# Reshaping a nanobody's interface with a CENP-V/GFA protein

The target is a CENP-V/GFA domain-containing protein from Sphingomonadales, possibly just one domain of it: MKEVAGRPVNGSCLCGAFHFQVLGTLDNVRLCHCDLCRRGNGSAFSANCRVPRSGFTVLKDAGTLRRYESSPGAWRVFCGQCGSPAYSEVENDPDHIRIRLGTLEREASAKIVAHVWVGSKAAWDLIEDSLPCFQEAADPPMEARQC

The starting nanobody is: EVQLQASGGGLVQAGGSLRLSCAASGRTSSSLAMAWFRQAPGKEREFVTAISVPYGSPSYTDSVKGRFTISRDNAKNTVYLEMNSLKPEDTAVYYCATNDGGRGGNYKRPEGYDYWGQGTQVTVSS

Modelled complex:
């Protein structure tokens, strides 16, 4: 038996100047409540998935992507034309990128597994699901806590 | 409220080494970066290095790359600065800093940090 790869998932920025595809499963999506994710996305949290760079393909760039180093060695990549956040890169994790799930086509299948950095959650936001919550990043192994 | 206690400074000859420590206490759950700045007499406080709390990745000002190493002990909420191959121009009061994550700001600028330690003197003699 061979593992069955899903079809590629398509994504783009708001204006369409940047298009990409992601191969593989989006089975470790995290909802990050840190201040950088909230401000970087303009939202209550950022839905992110760490994926291998080898499975990430830029289909159209138009030279519009820009980068901002929001913390030491961590770069937020966004469309310079429309402002859409796209993904982030971390210098000490060069073989992976962290996709902003909001850029994905609506039909994309993904599994959200945790809330992270909940110590920085916006006071106006309420977590009402039963997913585990972590005060900081919860890379493997994850230890469950009820929010 | 976060309290920062810097220590480990002292007098050392050029080429020597020192290790600074910065222990954080209080409500640190929102900290996203921990940094070292330094200030020589008559100069403005300048960025030396920072470490990303979520990722552990460091950033260094050019004049210290390859000589200084920042690290963090997550369990103790303590950041360290290993300083090697020290030069007289490294003489300064070294300040550790962290943010509470609520204000935004450039991590290479003092305005990106909400809490500051009292500083520790490093003196490098020729």
């Amino acid at each position: 038996m061979k593992e069955v790869a899903g079809r590629p998932v398509n994504g783009s920025c708001l204006c369409g100047a940047f298009h990409f595809q992601v191969l593989g499963t989006l089975d470790n999506v995290r909802l990050c409540h840190c201040d950088l994710c909230r401000r970087g996305n303009g939202s209550a949290f950022s839905a992110n998935c760490r994926v291998p760079r080898s499975g990430f393909t830029v289909l159209k760039d138009a030279g519009t992507l820009r980068r901002y180093e929001s913390s030491p060695g961590a770069w937020r990549v966004f469309c310079g034309q429309c402002g859409s956040p796209a993904y982030s890169e971390v210098e000490n994790d060069p073989d992976h990128i962290r996709i902003r799930l909001g850029t994905l086509e609506r039909e994309a299948s993904a599994k959200i597994v945790a809330h992270v950095w909940v110590g920085s959650k916006a006071a106006w936001d309420l977590i009402e699901d039963s997913l585990p919550c972590f005060q900081e990043a919860a890379d493997p192994p994850m230890e469950a806590r009820q929010c | 409220e976060v309290q920062l206690q810097a220590s480990g400074g002292g007098l050392v000859q050029a080429g020597g080494s020192l290790r600074l420590s910065c222990a954080a206490s209080g409500r640190t759950s929102s900290s996203l970066a921990m940094a070292w700045f330094r200030q020589a007499p008559g100069k403005e406080r300048e960025f030396v290095t920072a470490i990303s709390v979520p990722y552990g990745s460091p950033s260094y000002t050019d004049s210290v790359k390859g000589r200084f190493t920042i690290s963090r002990d997550n369990a103790k909420n303590t950041v360290y600065l290993e300083m090697n191959s020290l030069k007289p121009e490294d003489t300064a009061v070294y300040y550790c800093a962290t943010n509470d994550g609520g204000r935004g700001g450039n991590y290479k600028r003092p305005e990106g940090y909400d809490y500051w330690g009292q500083g520790t003197q490093v003196t490098v003699s020729s």

The site includes the target's helical Asp35, Leu36 and Arg39, a strand and loop running from Tyr68 to Ala74, and nearby Val90, Asn92 and Trp117. The nanobody's CDR1 lies against the helix and Trp117, CDR2 reaches Pro72, Asn92 and Trp117, and CDR3 meets the helix and Glu69. Numbering is sequential along each chain, with no antibody scheme.

All structures and changes in binding here come from computation, not experiment. Each mutant is built on the running best and compared with it.

## 1. Asp100→Thr/Gly104→Thr

What happens with threonine at these CDR3 positions?

Result: Predicted affinity is about the same, so the running best stays. Thr104 packs against target Arg39, which glycine only grazed, while position 100 remains peripheral. Binder Ser57 loses its hydrogen bond to the target's Pro72 backbone, perhaps offsetting the added packing.

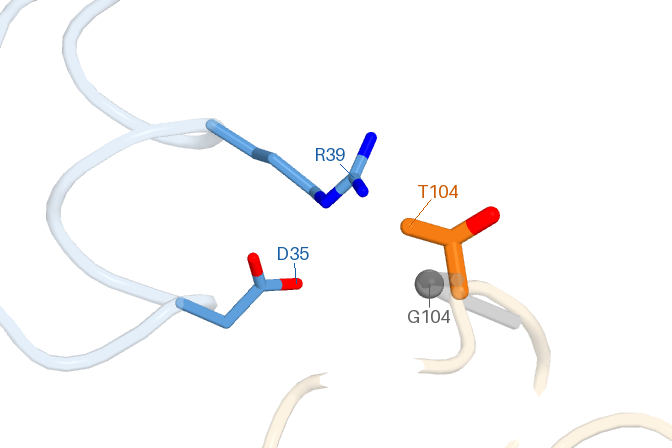
Gly104→Thr near Asp35 and Arg39, with the old residue gray, the new one orange and the target's residues blue. Dashes in these pictures mark polar contacts in a single prediction; the description keeps to bonds found in a majority of the models.

## 2. Pro54→Met/Ser57→Thr

How do these CDR2 replacements affect the complex?

Result: The pair is expected to enhance affinity and becomes the running best. Met54 keeps proline's contact with target Trp117 and also reaches Cys34. Thr57, like serine, hydrogen-bonds to the target's Pro72 backbone and packs against Asn92. Methionine's long, flexible, nonpolar side chain plausibly fills the site better, though neither replacement is tested alone.

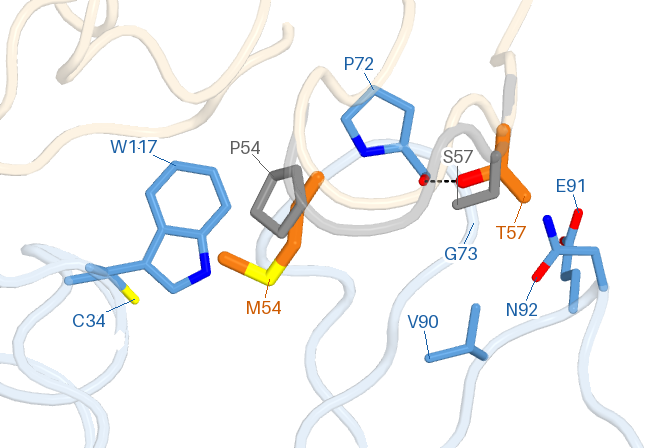
Pro54→Met and Ser57→Thr with target Cys34, Pro72, Asn92 and Trp117.

## 3. Tyr107→Phe/Lys108→Arg

What follows from these conservative replacements in CDR3?

Result: Predicted affinity is higher, and both are carried forward. Phe107 gives up tyrosine's hydrogen bond to target Glu69 but still covers Glu69, Ser71 and Pro72, and adds Ser70. Arg108 forms a salt bridge with Glu69, which lysine scarcely reached, and binder Thr57 now touches target Gly73. The salt bridge may more than repay the missing hydroxyl.

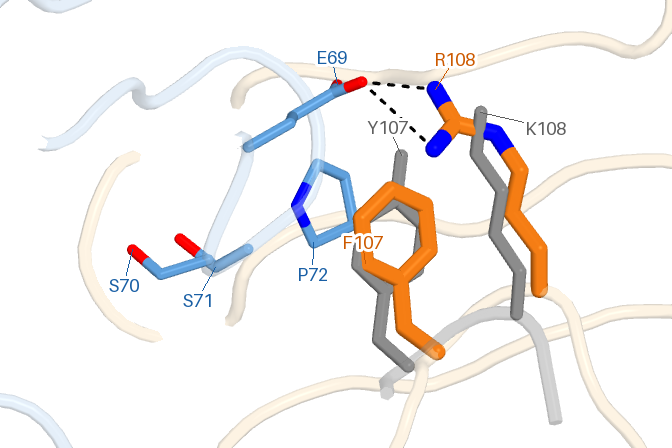
Tyr107→Phe and Lys108→Arg along target Glu69, Ser70, Ser71 and Pro72.

## 4. Ile51→Leu/Gly101→Arg

What do leucine in CDR2 and arginine in CDR3 do?

Result: The mutant is computed to be roughly neutral and is not kept. Leu51, like isoleucine, only brushes target Pro72. Glycine at 101 grazed target Asp35 and Arg39; arginine grazes Asp35 and Ser120 without forming a salt bridge. Both positions seem too peripheral for these replacements to matter much.

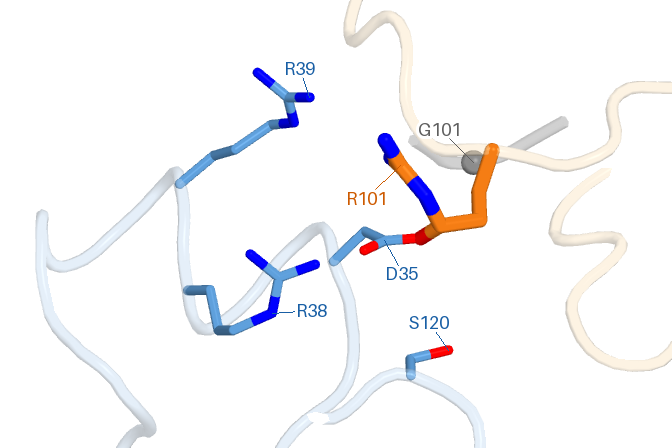
Gly101→Arg near target Asp35, Arg38, Arg39 and Ser120.

## 5. Tyr55→Leu/Phe107→His

How does the design respond to replacing aromatic residues in CDR2 and CDR3?

Result: The pair is predicted to destabilize the complex greatly and is dropped. Leu55 retains the backbone hydrogen bond to target Asn92 and the packing on Val90, but loses Ala74. His107 loses target Ser70. Although binder Ala33 gains contact with target Pro72, the smaller side chains probably cover the surface less well.

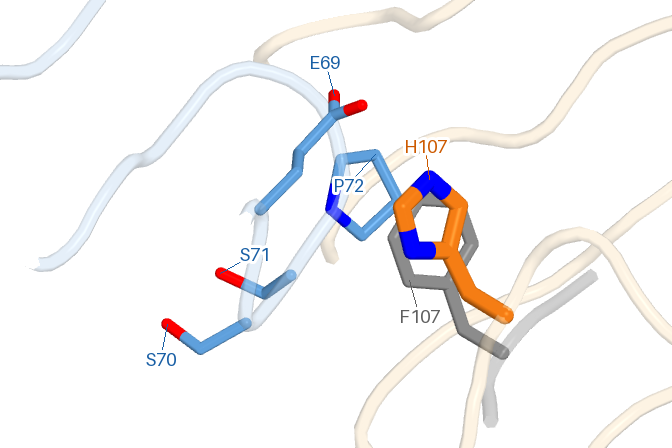
Phe107→His beside target Glu69, Ser70, Ser71 and Pro72.

## 6. Ser30→Gln/Asn106→Asp

What comes of glutamine in CDR1 together with aspartate in CDR3?

Result: This mutant is computed to be favorable and becomes the running best. Neither original residue had a steady contact. Gln30, longer than serine, rests on target Gly119 and hydrogen-bonds to its backbone. Asp106, a good acceptor, hydrogen-bonds to target Tyr68, and binder Ser59 gains a bond to target Glu69. These polar links likely share the credit.

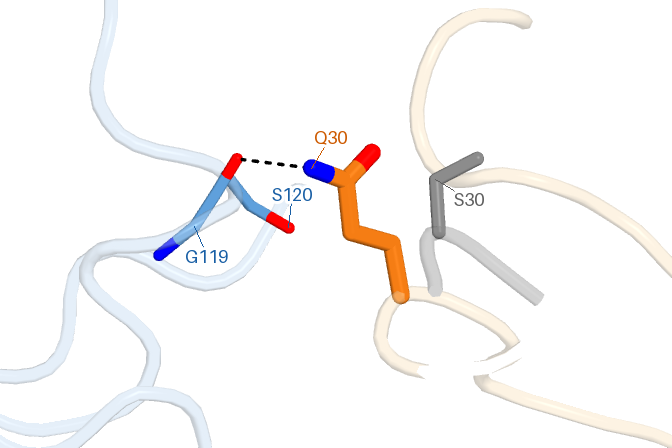
Ser30→Gln next to target Gly119 and Ser120.

## 7. Met54→Val/Arg108→Glu

What is the effect of valine in CDR2 with glutamate in CDR3?

Result: Predicted affinity is much lower, so neither is kept. Val54 touches target Trp117 but no longer Cys34. Glu108 loses arginine's salt bridge and its hydrogen bond to the backbone of target Glu69, and like charges may repel. Binder Ser52, Ser59 and Asp106 also lose their links to target Pro72, Glu69 and Tyr68, respectively.

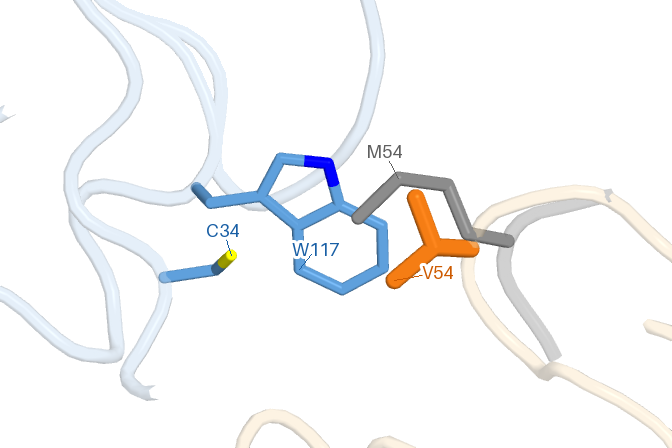
Met54→Val with target Cys34 and Trp117.

## 8. Ala50→Asn/Arg103→Leu

How does a polar residue in CDR2 fare alongside a nonpolar one in CDR3?

Result: The pair is expected to hurt severely and is set aside. Ala50 packed against target Pro72, while Arg103 only skimmed Asp35 and Arg39. The mutant cannot be placed reliably on the target, so its contacts are unknown. Crowding at Pro72 is one possible cause.

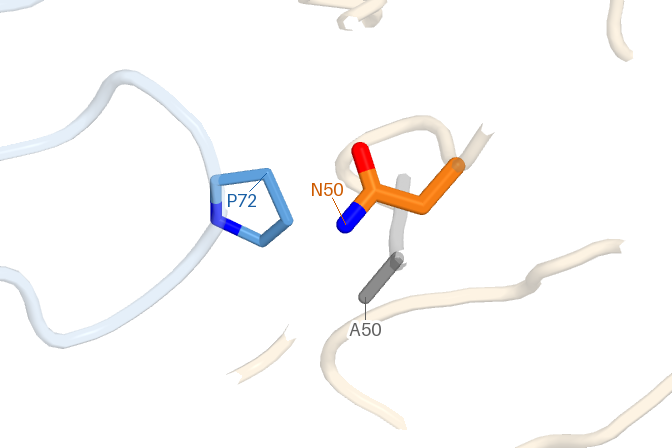
Ala50→Asn near target Pro72.

## 9. Arg103→Asp/Gly104→Asp

What do neighboring aspartates do in CDR3?

Result: They are computed to be strongly unfavorable, and the running best stands. Asp103, like arginine, merely skims target Asp35 and Arg39, while Asp104 loses glycine's faint contact with Arg39. Binder Asp106 lets go of target Tyr68. No salt bridge appears, and negative charge clustered near Asp106 may distort the loop.

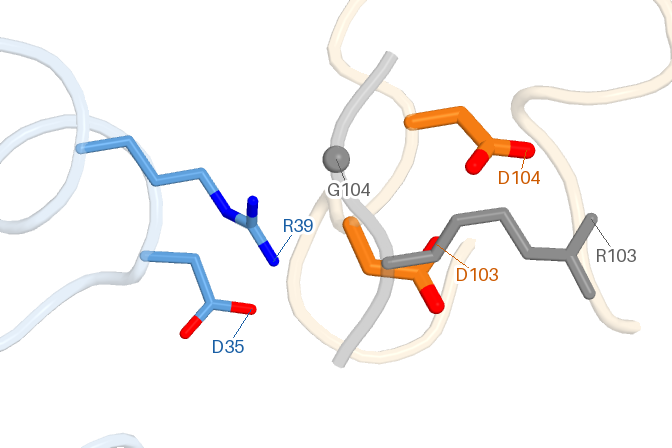
Arg103→Asp and Gly104→Asp near target Asp35 and Arg39.

## 10. Ser29→Gly/Ser59→Phe

What if a CDR1 serine shrinks while a CDR2 serine grows?

Result: The mutant is expected to reduce affinity sharply and is discarded. Ser29 lay loosely by target Trp117 and Glu136; Ser59 bonded to Glu69 and packed against Pro72. Phenylalanine cannot make that hydrogen bond and may be too bulky, but the modelled arrangement is too uncertain to confirm this.

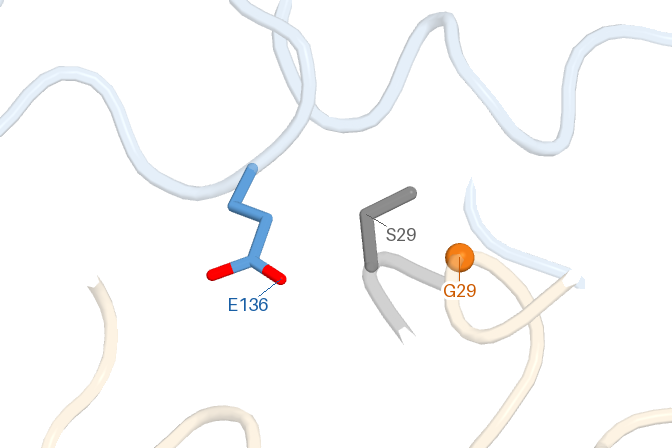
Ser29→Gly near target Glu136.

## 11. Ile51→Thr/Arg108→Asn

How do small polar residues serve at these CDR2 and CDR3 positions?

Result: Predicted affinity is far lower, and neither is carried forward. Thr51 brushes target Pro72 as isoleucine did, but the short, neutral Asn108 loses Glu69. Binder Gln30 stops packing on target Gly119, Ser59 loses Glu69, and Phe107 loses Ser70. The missing salt bridge probably loosens its surroundings.

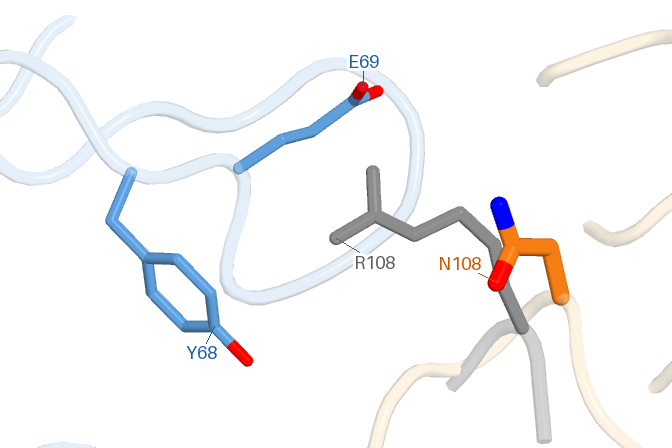
Arg108→Asn beside target Tyr68 and Glu69.

## 12. Ser59→Asn/Arg108→Thr

What happens when CDR2 takes asparagine and CDR3 takes threonine?

Result: The pair is predicted to destabilize the complex markedly, leaving the running best unchanged. Asn59 preserves serine's contacts with target Glu69 and Pro72, and binder Thr57 gains target Glu91. However, Thr108 has no steady partner, and binder Asp106 loses target Tyr68. Arginine's departure from Glu69 is again the likelier cause.

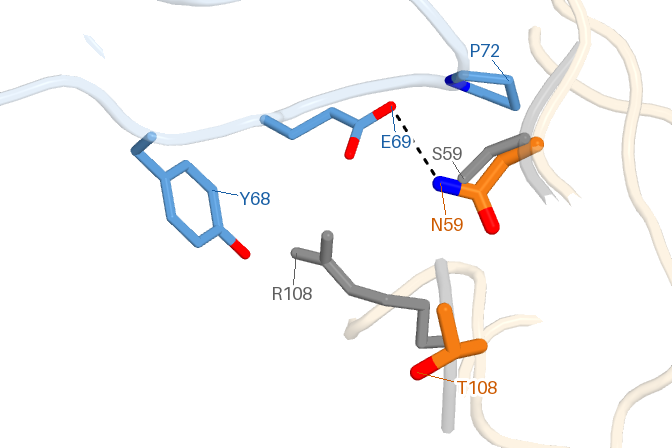
Ser59→Asn and Arg108→Thr with target Tyr68, Glu69 and Pro72.

## 13. Ala50→Ile/Arg103→Lys

What follows from a larger CDR2 residue and a different positive charge in CDR3?

Result: This mutant is computed to be highly unfavorable and is not adopted. Ile50 still packs against target Pro72, and Lys103 grazes Arg39 but no longer Asp35. Binder Thr57 trades its hydrogen bond to target Pro72 for packing, and Ser59 loses its bond to Glu69. Isoleucine's bulk may push CDR2 out of position.

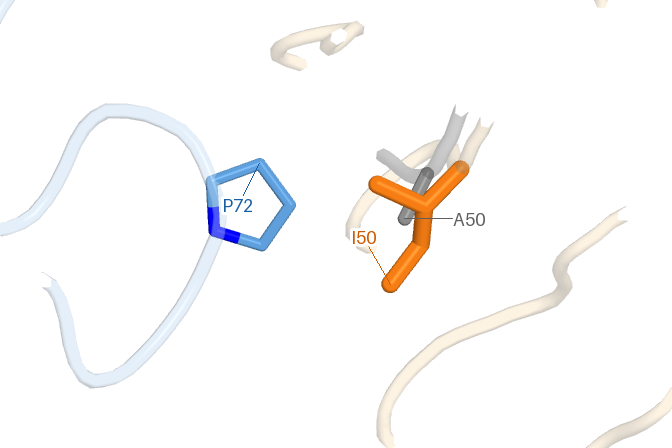
Ala50→Ile against target Pro72.

## 14. Thr57→Tyr/Phe107→Val

How does the design fare when CDR2 gains a ring and CDR3 loses one?

Result: The pair is expected to reduce affinity greatly and is dropped. Thr57 bonded to the target's Pro72 backbone, and Phe107 covered Glu69 through Pro72. Tyrosine may be too large and valine too small for those roles, although no dependable binding geometry emerges to show it.

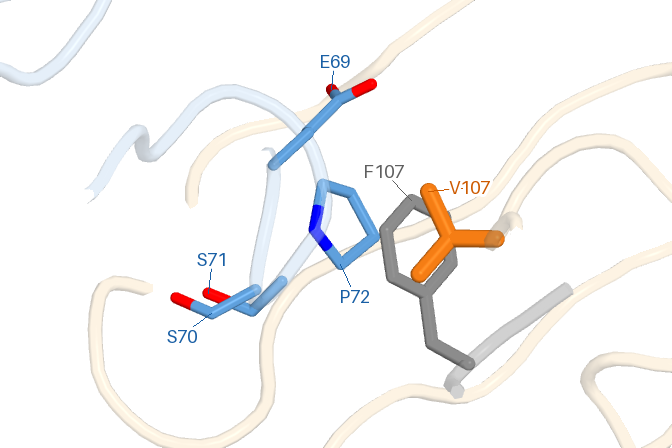
Phe107→Val beside target Glu69, Ser70, Ser71 and Pro72.

## 15. Gly104→Glu/Phe107→His

What do glutamate and histidine do together in CDR3?

Result: Predicted affinity is much lower, so the running best stays. Glu104 packs against target Leu36 and forms no salt bridge with Arg39, which glycine grazed. His107 loses target Ser70 and Ser71, and binder Asp106 loses Tyr68. Reduced ring coverage echoes mutant 5, and the added acid echoes mutant 9; either could contribute.

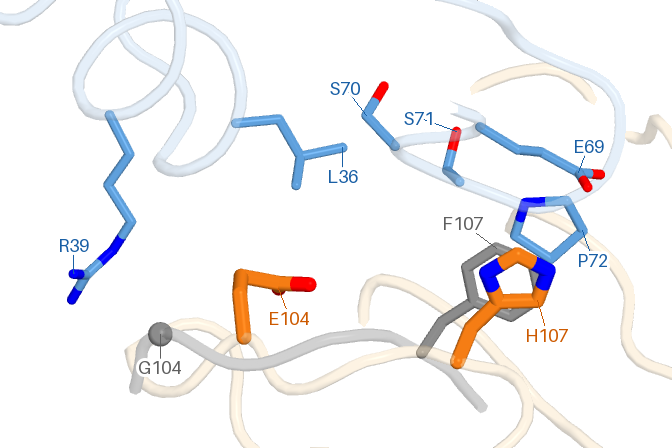
Gly104→Glu and Phe107→His with target Leu36, Arg39 and Glu69 through Pro72.

## What this target wants

The best design overall is mutant 6, carrying Ser30→Gln/Pro54→Met/Ser57→Thr/Asn106→Asp/Tyr107→Phe/Lys108→Arg. Its interface is modelled with confidence, and its predicted affinity is far higher than the starting nanobody's.

Its sequence is: EVQLQASGGGLVQAGGSLRLSCAASGRTSQSLAMAWFRQAPGKEREFVTAISVMYGTPSYTDSVKGRFTISRDNAKNTVYLEMNSLKPEDTAVYYCATNDGGRGGDFRRPEGYDYWGQGTQVTVSS

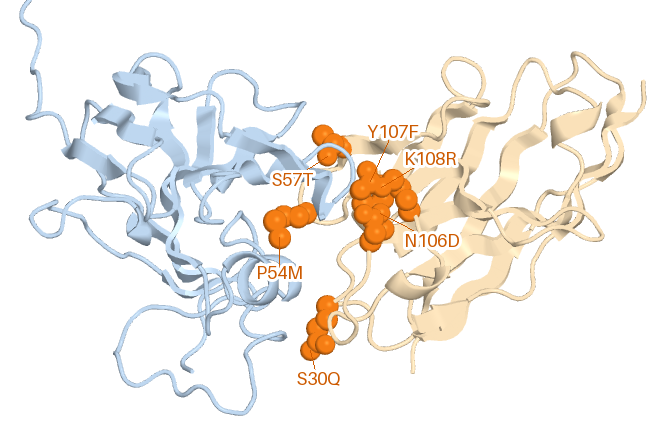
The final complex, with the target pale blue, the binder pale orange and the side chains that differ from the start as orange spheres.

The predictions favor a binder anchored along the target's Tyr68 to Pro72 stretch: arginine at 108 to pair with Glu69, phenylalanine at 107 to lie along the strand, and an acceptor such as aspartate at 106 for Tyr68. Around target Pro72, they favor compact residues, namely Ala50, Ser52 and the hydrogen-bonding Thr57 and Ser59.

Elsewhere, they favor a long nonpolar side chain at 54 spanning target Cys34 and Trp117, tyrosine at 55 over Ala74 and Val90, and glutamine at 30 reaching the Gly119 backbone. Binder Leu32 and Gly102, never varied, contact target Leu36 and Arg39, respectively.

The predictions argue against short or acidic residues at 108, smaller side chains at 55 or 107, bulk at 50, 57 or 59, and acids at 104. Arg103 seems safest left alone, although its faint contacts do not explain why. Because replacements come in pairs, each single-position preference remains an inference.